Side-chain preferences of a nanobody against a desulfoferrodoxin domain

A lysine on a surface strand stands out at the chosen site of the target, the desulfoferrodoxin ferrous iron-binding domain-containing protein from Nitrospirota. The starting nanobody (VHH) meets it with an aspartate, a tyrosine and an aromatic ring close by. All structures and effects described here come from computational prediction, and real binding may differ. Numbering is sequential along each chain and follows no antibody scheme.

Target sequence: MNRLSSRESPSALEQKHVPAIKAPDTVQAGAWFDVRINVGFMQEHPSTPEHWITKIKLLIDGSEAAESEFKKGGITSSNTVLSIKLASNARLEAIEHCNLHGTWISDPVDIKVT

Starting nanobody: EVKLVESGGGLVQPGGSLRLSCAASGSIFGLIFMGWYRQTPGKQRDLVADIINGRVFGYGDSVKGRFTISRDNTKNTVYLQMNSLKPEDTAVYYCYGNDWSNKKYWGQGTQVTVSS

The predicted pose of the binder on its target:
């Protein structure tokens, strides 16, 4: 599992593969909200028939909760929105798989539930 | 630390145009989600436009077809081209950013006033 190793000088590979998460900081218990995930965090990942992001997974407290699968390179983008609800505070992570460059995980994002 | 600075606001007549700019500086690596909100007195901030890196994600319903968001990644600057302005567009316009680890940043706001 690959992760960002340098915040000051990320490699081109890291820039294109480390996922970025956008979500509210605080949500109400039981209310639906959107989690947006983009691959990568600084540069857009290519999408060709030979080289693309095949899936994005959302983890909630280390457990797989949802997945977007991208079955065709060249015509799918590396971006997804997943709607979820939470009963209590949670830690989100995103995992993506690139068919040439392996599996990459985001930094964790903490959501406060009120 | 990220700093967002808006510019380009002002007074304009109905039917006119303005271009807002939002320059990002500081520790800006991974500032991939950016956009614009606007706020009138006594109301919540409303989404105007969202951009992810260089890909436009969406517009608020009331501005579709009139406003265009774009981003220059070499300058870390986001633009909002506002055409066919109406009095209802009068608001404070805020640039926002959300980095890859979900930290949120807001600009100070720039006033746009559409009045004859």
């Amino acid at each position: 599992m690959n992760r960002l190793s340098s915040r000051e000088s990320p490699s081109a590979l890291e820039q294109k593969h480390v996922p970025a998460i956008k979500a509210p900081d605080t949500v109400q218990a039981g209310a639906w909200f959107d989690v947006r995930i983009n691959v990568g965090f600084m540069q857009e990942h290519p999408s060709t028939p030979e080289h693309w992001i095949t899936k994005i997974k959302l983890l909630i407290d280390g457990s797989e909760a949802a997945e977007s699968e991208f079955k065709k390179g060249g015509i799918t983008s590396s971006n997804t929105v997943l709607s979820i609800k939470l009963a209590s505070n949670a830690r989100l992570e995103a995992i993506e798989h690139c068919n040439l460059h392996g599996t990459w995980i985001s930094d964790p994002v903490d959501i406060k539930v009120t | 630390e990220v700093k967002l600075v808006e510019s380009g606001g002002g007074l304009v007549q109905p039917g006119g145009s303005l271009r807002l700019s939002c320059a990002a500086s500081g520790s800006i690596f991974g500032l991939i989600f950016m956009g614009w909100y606007r706020q009138t007195p006594g109301k919540q901030r409303d989404l105007v436009a969202d951009i992810i890196n260089g890909r436009v994600f969406g517009y608020g319903d009331s501005v579709k077809g009139r406003f265009t968001i774009s981003r220059d990644n070499t300058k870390n600057t986001v633009y909002l081209q506002m055409n066919s302005l109406k009095p209802e567009d009068t608001a404070v316009y805020y640039c926002y950013g959300n980095d890859w680890s979900n930290k949120k940043y807001w600009g100070q706001g720039t006033q746009v006033t559409v009045s004859s």

The lysine is target K22. Its strand also carries A20 and I21, and it lies beside a strand bearing R36 and N38, which leads into a loop running from G40 to E44. Target R7, D107 and V109 lie near the binder's CDR3. Each mutant is made from, and compared with, the best design so far, called the template.

W100L, in CDR3, is predicted to be helpful. The tryptophan lies against target L4, R7, A20, F41 and D107 and forms a backbone hydrogen bond with I21. Leucine retains only F41, while neighbouring binder S101 gains a hydrogen bond to target D107. The smaller side chain may let the loop settle closer to that aspartate. This mutant becomes the template.

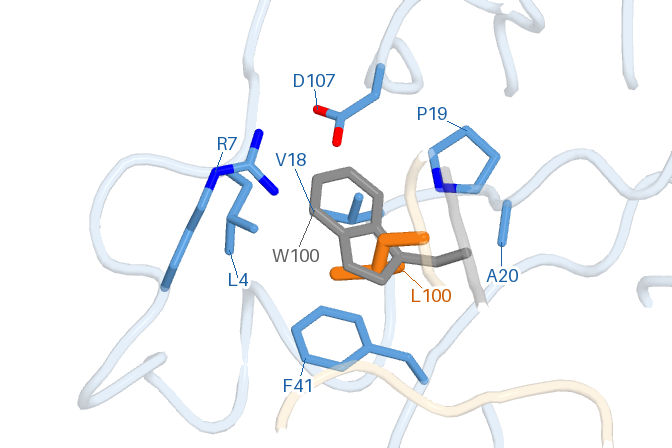
W100L near target R7, A20, F41 and D107, with the old side chain in gray, the new one in orange and target residues in blue. Only one of the repeated predictions is pictured each time, with dashes for its possible hydrogen bonds; only those that persist from model to model count as bonds in the text.

For D99E, also in CDR3, the predicted effect is negative. Either acid only grazes target I21. Elsewhere binder D50 gains a salt bridge to target R36, while binder S101 and F33 lose some contact with D107 and I21, respectively. These mixed changes offer no clear explanation, and D99 stays.

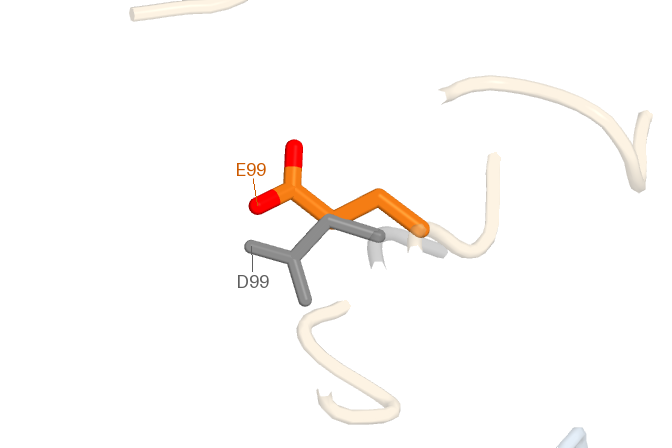
D99E, with no target residue close enough to be drawn.

G54Y+F57I+S101R is predicted to be helpful. In CDR2, tyrosine replaces a glycine that had no lasting contact, hydrogen-bonds to the backbone of target G40 and rests along M42, Q43 and E44. I57 keeps target R36 but leaves N79. In CDR3, R101 forms a salt bridge with target D107, although it also approaches the like-charged R7. Covering the loop is a plausible benefit, but the contributions cannot be separated. All three substitutions enter the template.

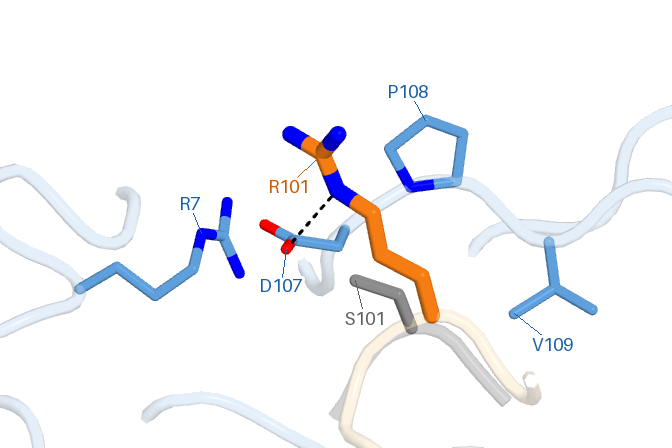
S101R beside target R7, D107, P108 and V109.

The predicted effect of D50Y+N53S, both in CDR2, is strongly negative. In the template, D50 pairs with target K22, and N53 hydrogen-bonds to the F41 backbone and touches M42. The mutant cannot be placed reliably on the target, so its contacts are unknown. Losing the lysine's charge partner or shortening residue 53 could be responsible, and neither change is kept.

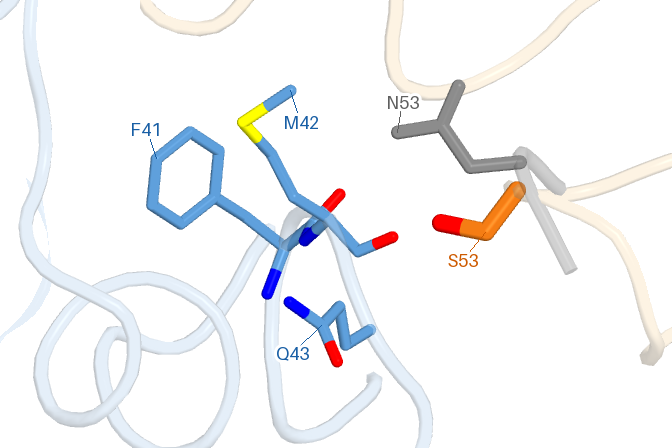
N53S near target F41, M42 and Q43, with the mutant laid onto the template's pose.

Y54S+L100W+N102R is predicted to be very harmful, and again no trustworthy complex emerges. It removes the ring covering the target's G40 loop, restores bulk beside F41, and replaces the CDR3 asparagine that hydrogen-bonds to the backbone of target A23. Any of these might matter, and the template is unchanged.

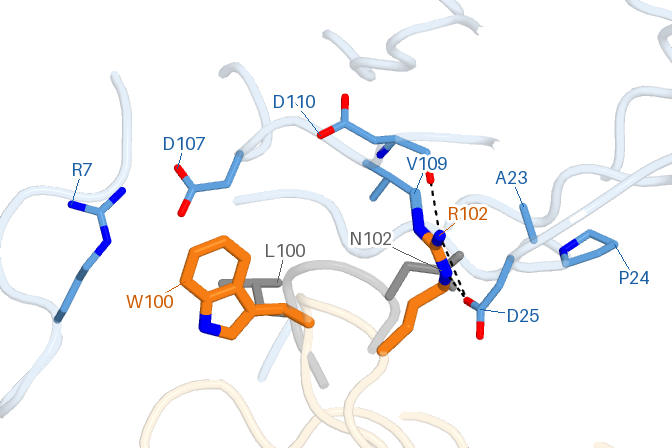
N102R and L100W among target residues including R7, A23, D25 and D107.

With I32T+Y96Q+N102Y, the predicted effect is strongly negative. In the template, I32 of CDR1 touches target F41, Y96 of CDR3 hydrogen-bonds to K22, and N102 holds the A23 backbone. The mutant's placement is too uncertain to show which change hurts, and it is discarded.

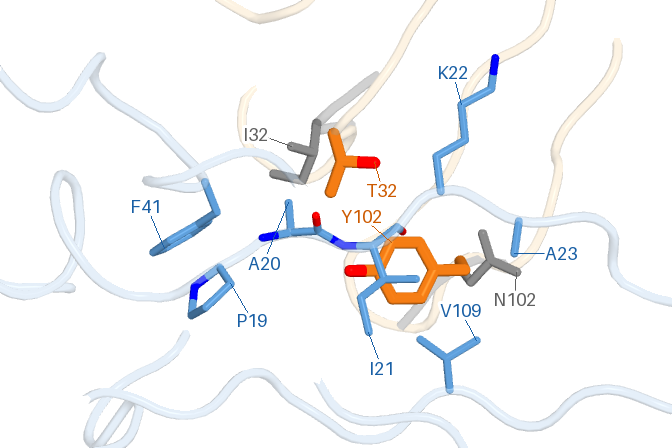
N102Y and I32T near target A20, A23, F41 and V109, with the mutant laid onto the template's pose.

F33M, in CDR1, is predicted to be very harmful. Phenylalanine spans target A20, K22, R36 and N38, whereas methionine reaches only K22. A broad, rigid ring probably covers these adjacent strands in a way that a flexible chain cannot. F33 is retained.

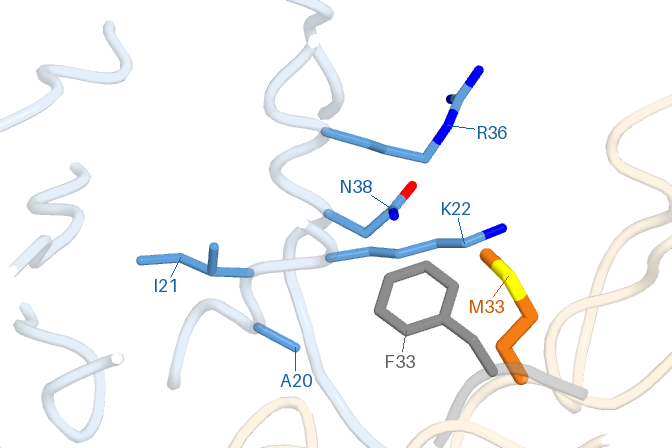
F33M against target A20, I21, K22, R36 and N38.

The predicted effect of I32T+R101Q is positive. Threonine keeps target F41 and adds A20. Glutamine exchanges the salt bridge to target D107 for a hydrogen bond and removes the positive charge near R7, while binder N98 gains a hydrogen bond to the I21 backbone. A neutral donor may suit a spot flanked by opposite charges, though neither substitution is tested alone. Both pass into the template.

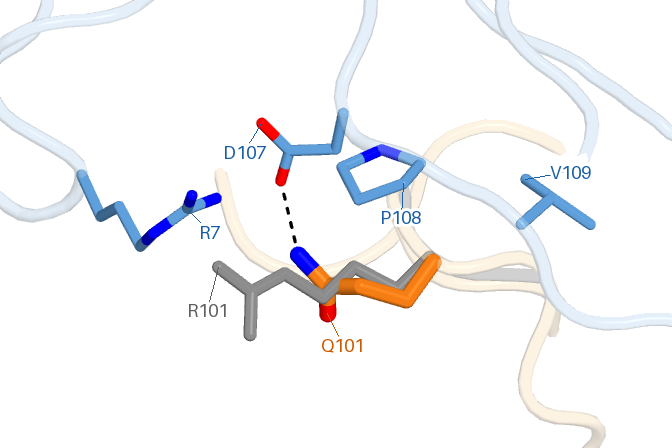
R101Q beside target R7, D107, P108 and V109.

I52L+N98I+L100H is predicted to be very harmful. L52 in CDR2 still touches target N38, but I98 in CDR3 loses the hydrogen bond to the I21 backbone and finds nothing in its place. H100 contacts target R7 and F41, and binder Q101 loses its bond to D107. Weaker polar anchoring of CDR3 is a possible cause, and the template stands.

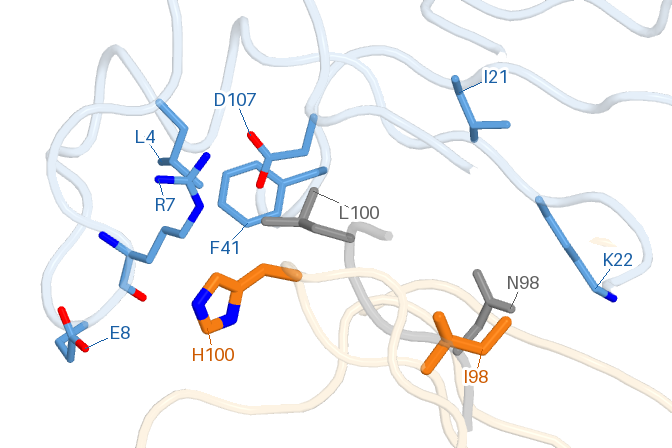
L100H and N98I near target R7, I21, K22, F41 and D107.

F33W+R55E has a negative predicted effect. Tryptophan keeps the phenylalanine's contacts and adds target I21. The charge reversal in CDR2, however, breaks the salt bridge to target E44. That loss may outweigh the extra coverage, or the larger ring may itself fit poorly. Neither is adopted.

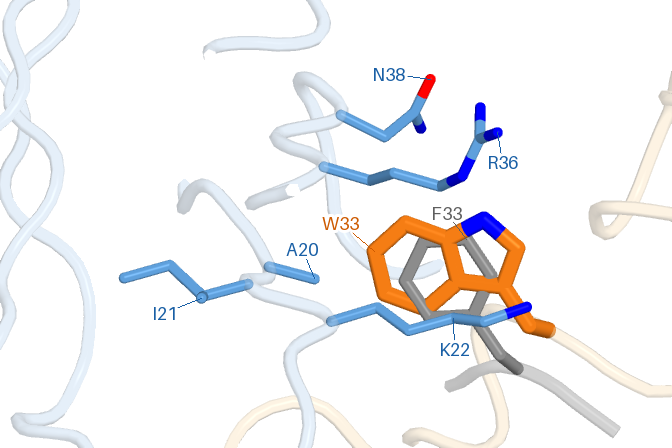
F33W against target A20, I21, K22, R36 and N38.

For Y54F+N102R, the predicted effect is strongly negative. Lacking the hydroxyl, residue 54 no longer holds the target's G40 loop. R102 gains a salt bridge to target D25 and a hydrogen bond to the D110 backbone, but gives up A23, and binder F33 separates from R36 and N38. The new bonds apparently fail to compensate, so Y54 and N102 remain.

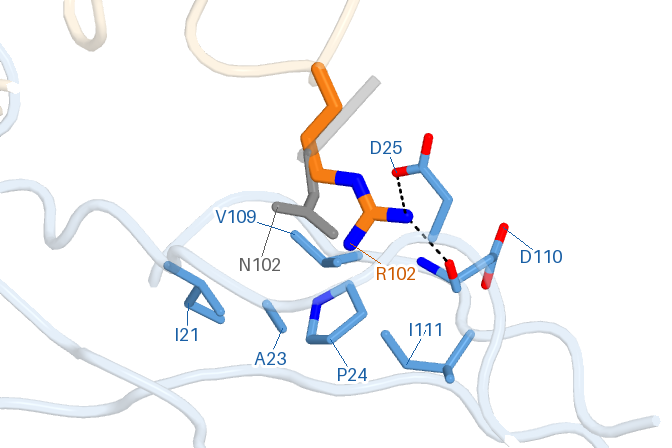
N102R near target A23, D25, V109 and D110.

N102V is predicted to be very harmful. Valine touches target A23 and V109, as asparagine does, and adds I21, but the hydrogen bond to the A23 backbone disappears. Since little else changes, this suggests that the asparagine's amide is worth more than added nonpolar contact. The mutant is set aside.

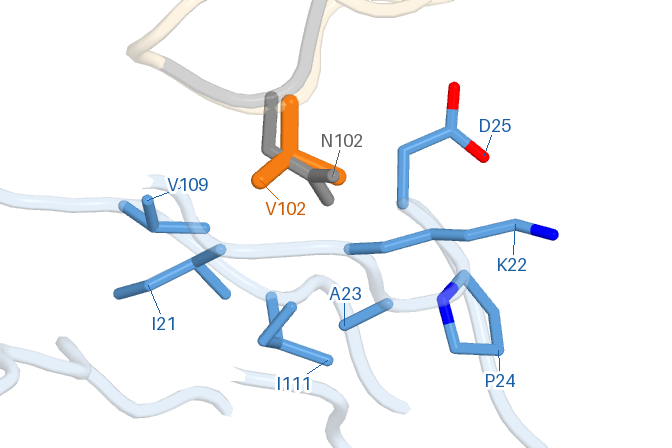
N102V near target I21, A23 and V109.

F33L+I52N+K104A has a strongly negative predicted effect and yields no dependable binding arrangement. It removes the ring across the target's strands, makes the contact with target N38 polar, and trims away the CDR3 lysine that hydrogen-bonds to the A23 backbone. The result is consistent with F33M, but blame cannot be assigned, and the template is kept.

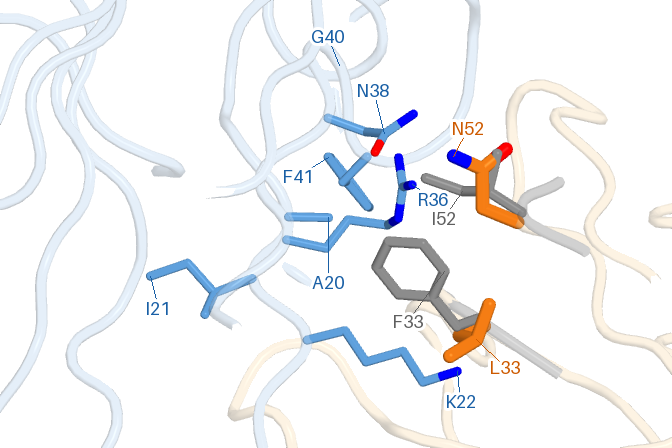
F33L and I52N near target A20, K22, R36 and N38, with the mutant laid onto the template's pose.

N102W is predicted to be very harmful. The indole lies against target A20, D107 and V109 and abandons A23, while binder F33 loses R36 and N38. Besides forfeiting the hydrogen bond, the bulk seems to shift the wider interface. Asparagine stays.

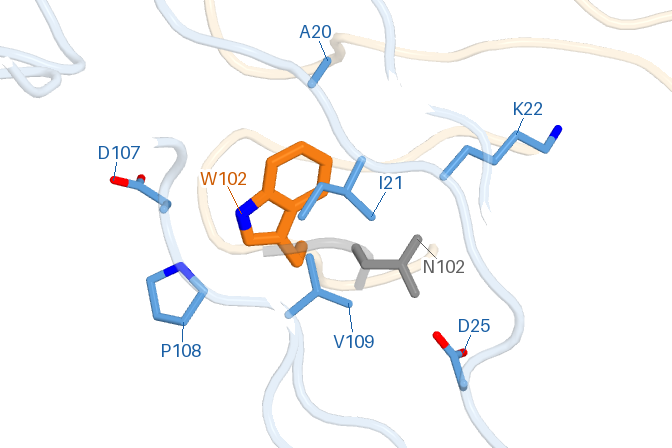
N102W near target A20, D107 and V109.

For N102L, the predicted effect is negative, though milder than with valine or tryptophan. Leucine touches target K22, A23 and V109, but cannot bond to the A23 backbone, and binder F33 again loses R36 and N38. Its resemblance to asparagine in shape may soften the penalty, but it is not adopted.

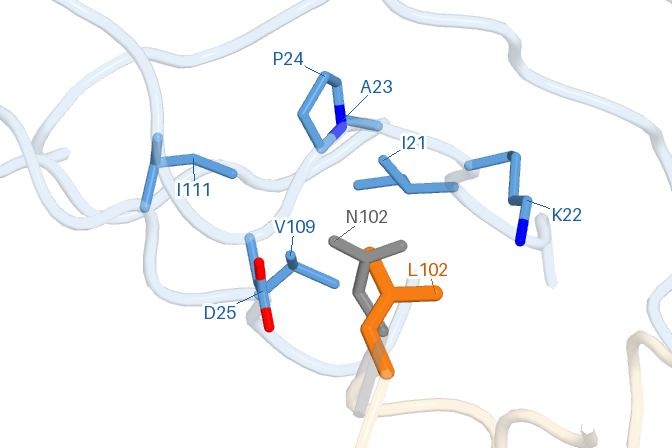
N102L near target K22, A23 and V109.

L100F is predicted to be harmful. The ring keeps target F41 and reaches L4, R7 and A20, much as the original tryptophan did. Meanwhile binder D50 loses its salt bridge to K22, and Y54 its hydrogen bond to G40. Aromatic bulk here appears to disturb contacts further away, so leucine remains.

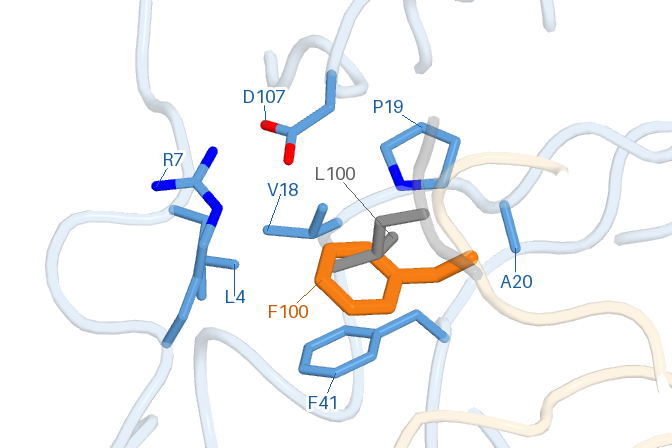
L100F near target L4, R7, A20, F41 and D107.

The predicted effect of S27Y+Y96D+Q101L is negative. In CDR1, serine only brushes target E8, and tyrosine makes no lasting contact. D96 fails to engage target K22 despite its complementary charge, perhaps because it is too short. L101 touches target R7 and D107 but loses the hydrogen bond to the latter. The lost polar bonds may account for the decline, and the template is unchanged.

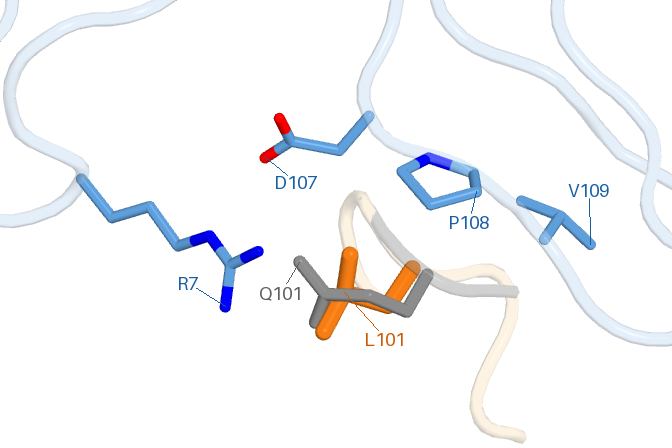
Q101L beside target R7, D107, P108 and V109.

The best design overall is therefore I32T+G54Y+F57I+W100L+S101Q relative to the start. It is predicted to be a large improvement, and its interface is modelled with confidence.

Final nanobody: EVKLVESGGGLVQPGGSLRLSCAASGSIFGLTFMGWYRQTPGKQRDLVADIINYRVIGYGDSVKGRFTISRDNTKNTVYLQMNSLKPEDTAVYYCYGNDLQNKKYWGQGTQVTVSS

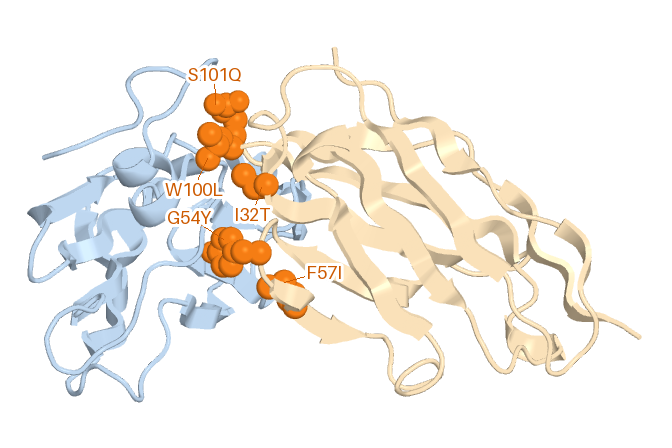
The final complex, with the target in pale blue, the binder in pale orange and side chains that differ from the start as orange spheres.

The predictions favor a binder that covers the target's strands with phenylalanine at position 33, holds the A23 backbone with asparagine at 102, and meets F41 with leucine at 100. These preferences, along with aspartate over glutamate at 99, rest on single substitutions. With less certainty, the combined mutants favor D50 and Y96 around target K22, tyrosine at 54 along the G40 loop, arginine at 55 opposite E44, and asparagine at 98 beside the I21 backbone. They also favor threonine at 32 with a neutral hydrogen-bond donor at 101, between target R7 and D107. The changes to avoid are a flexible chain at 33, aromatic bulk at 100 and nonpolar replacements at 102. At these last two positions, touching more of the target is not predicted to give better binding.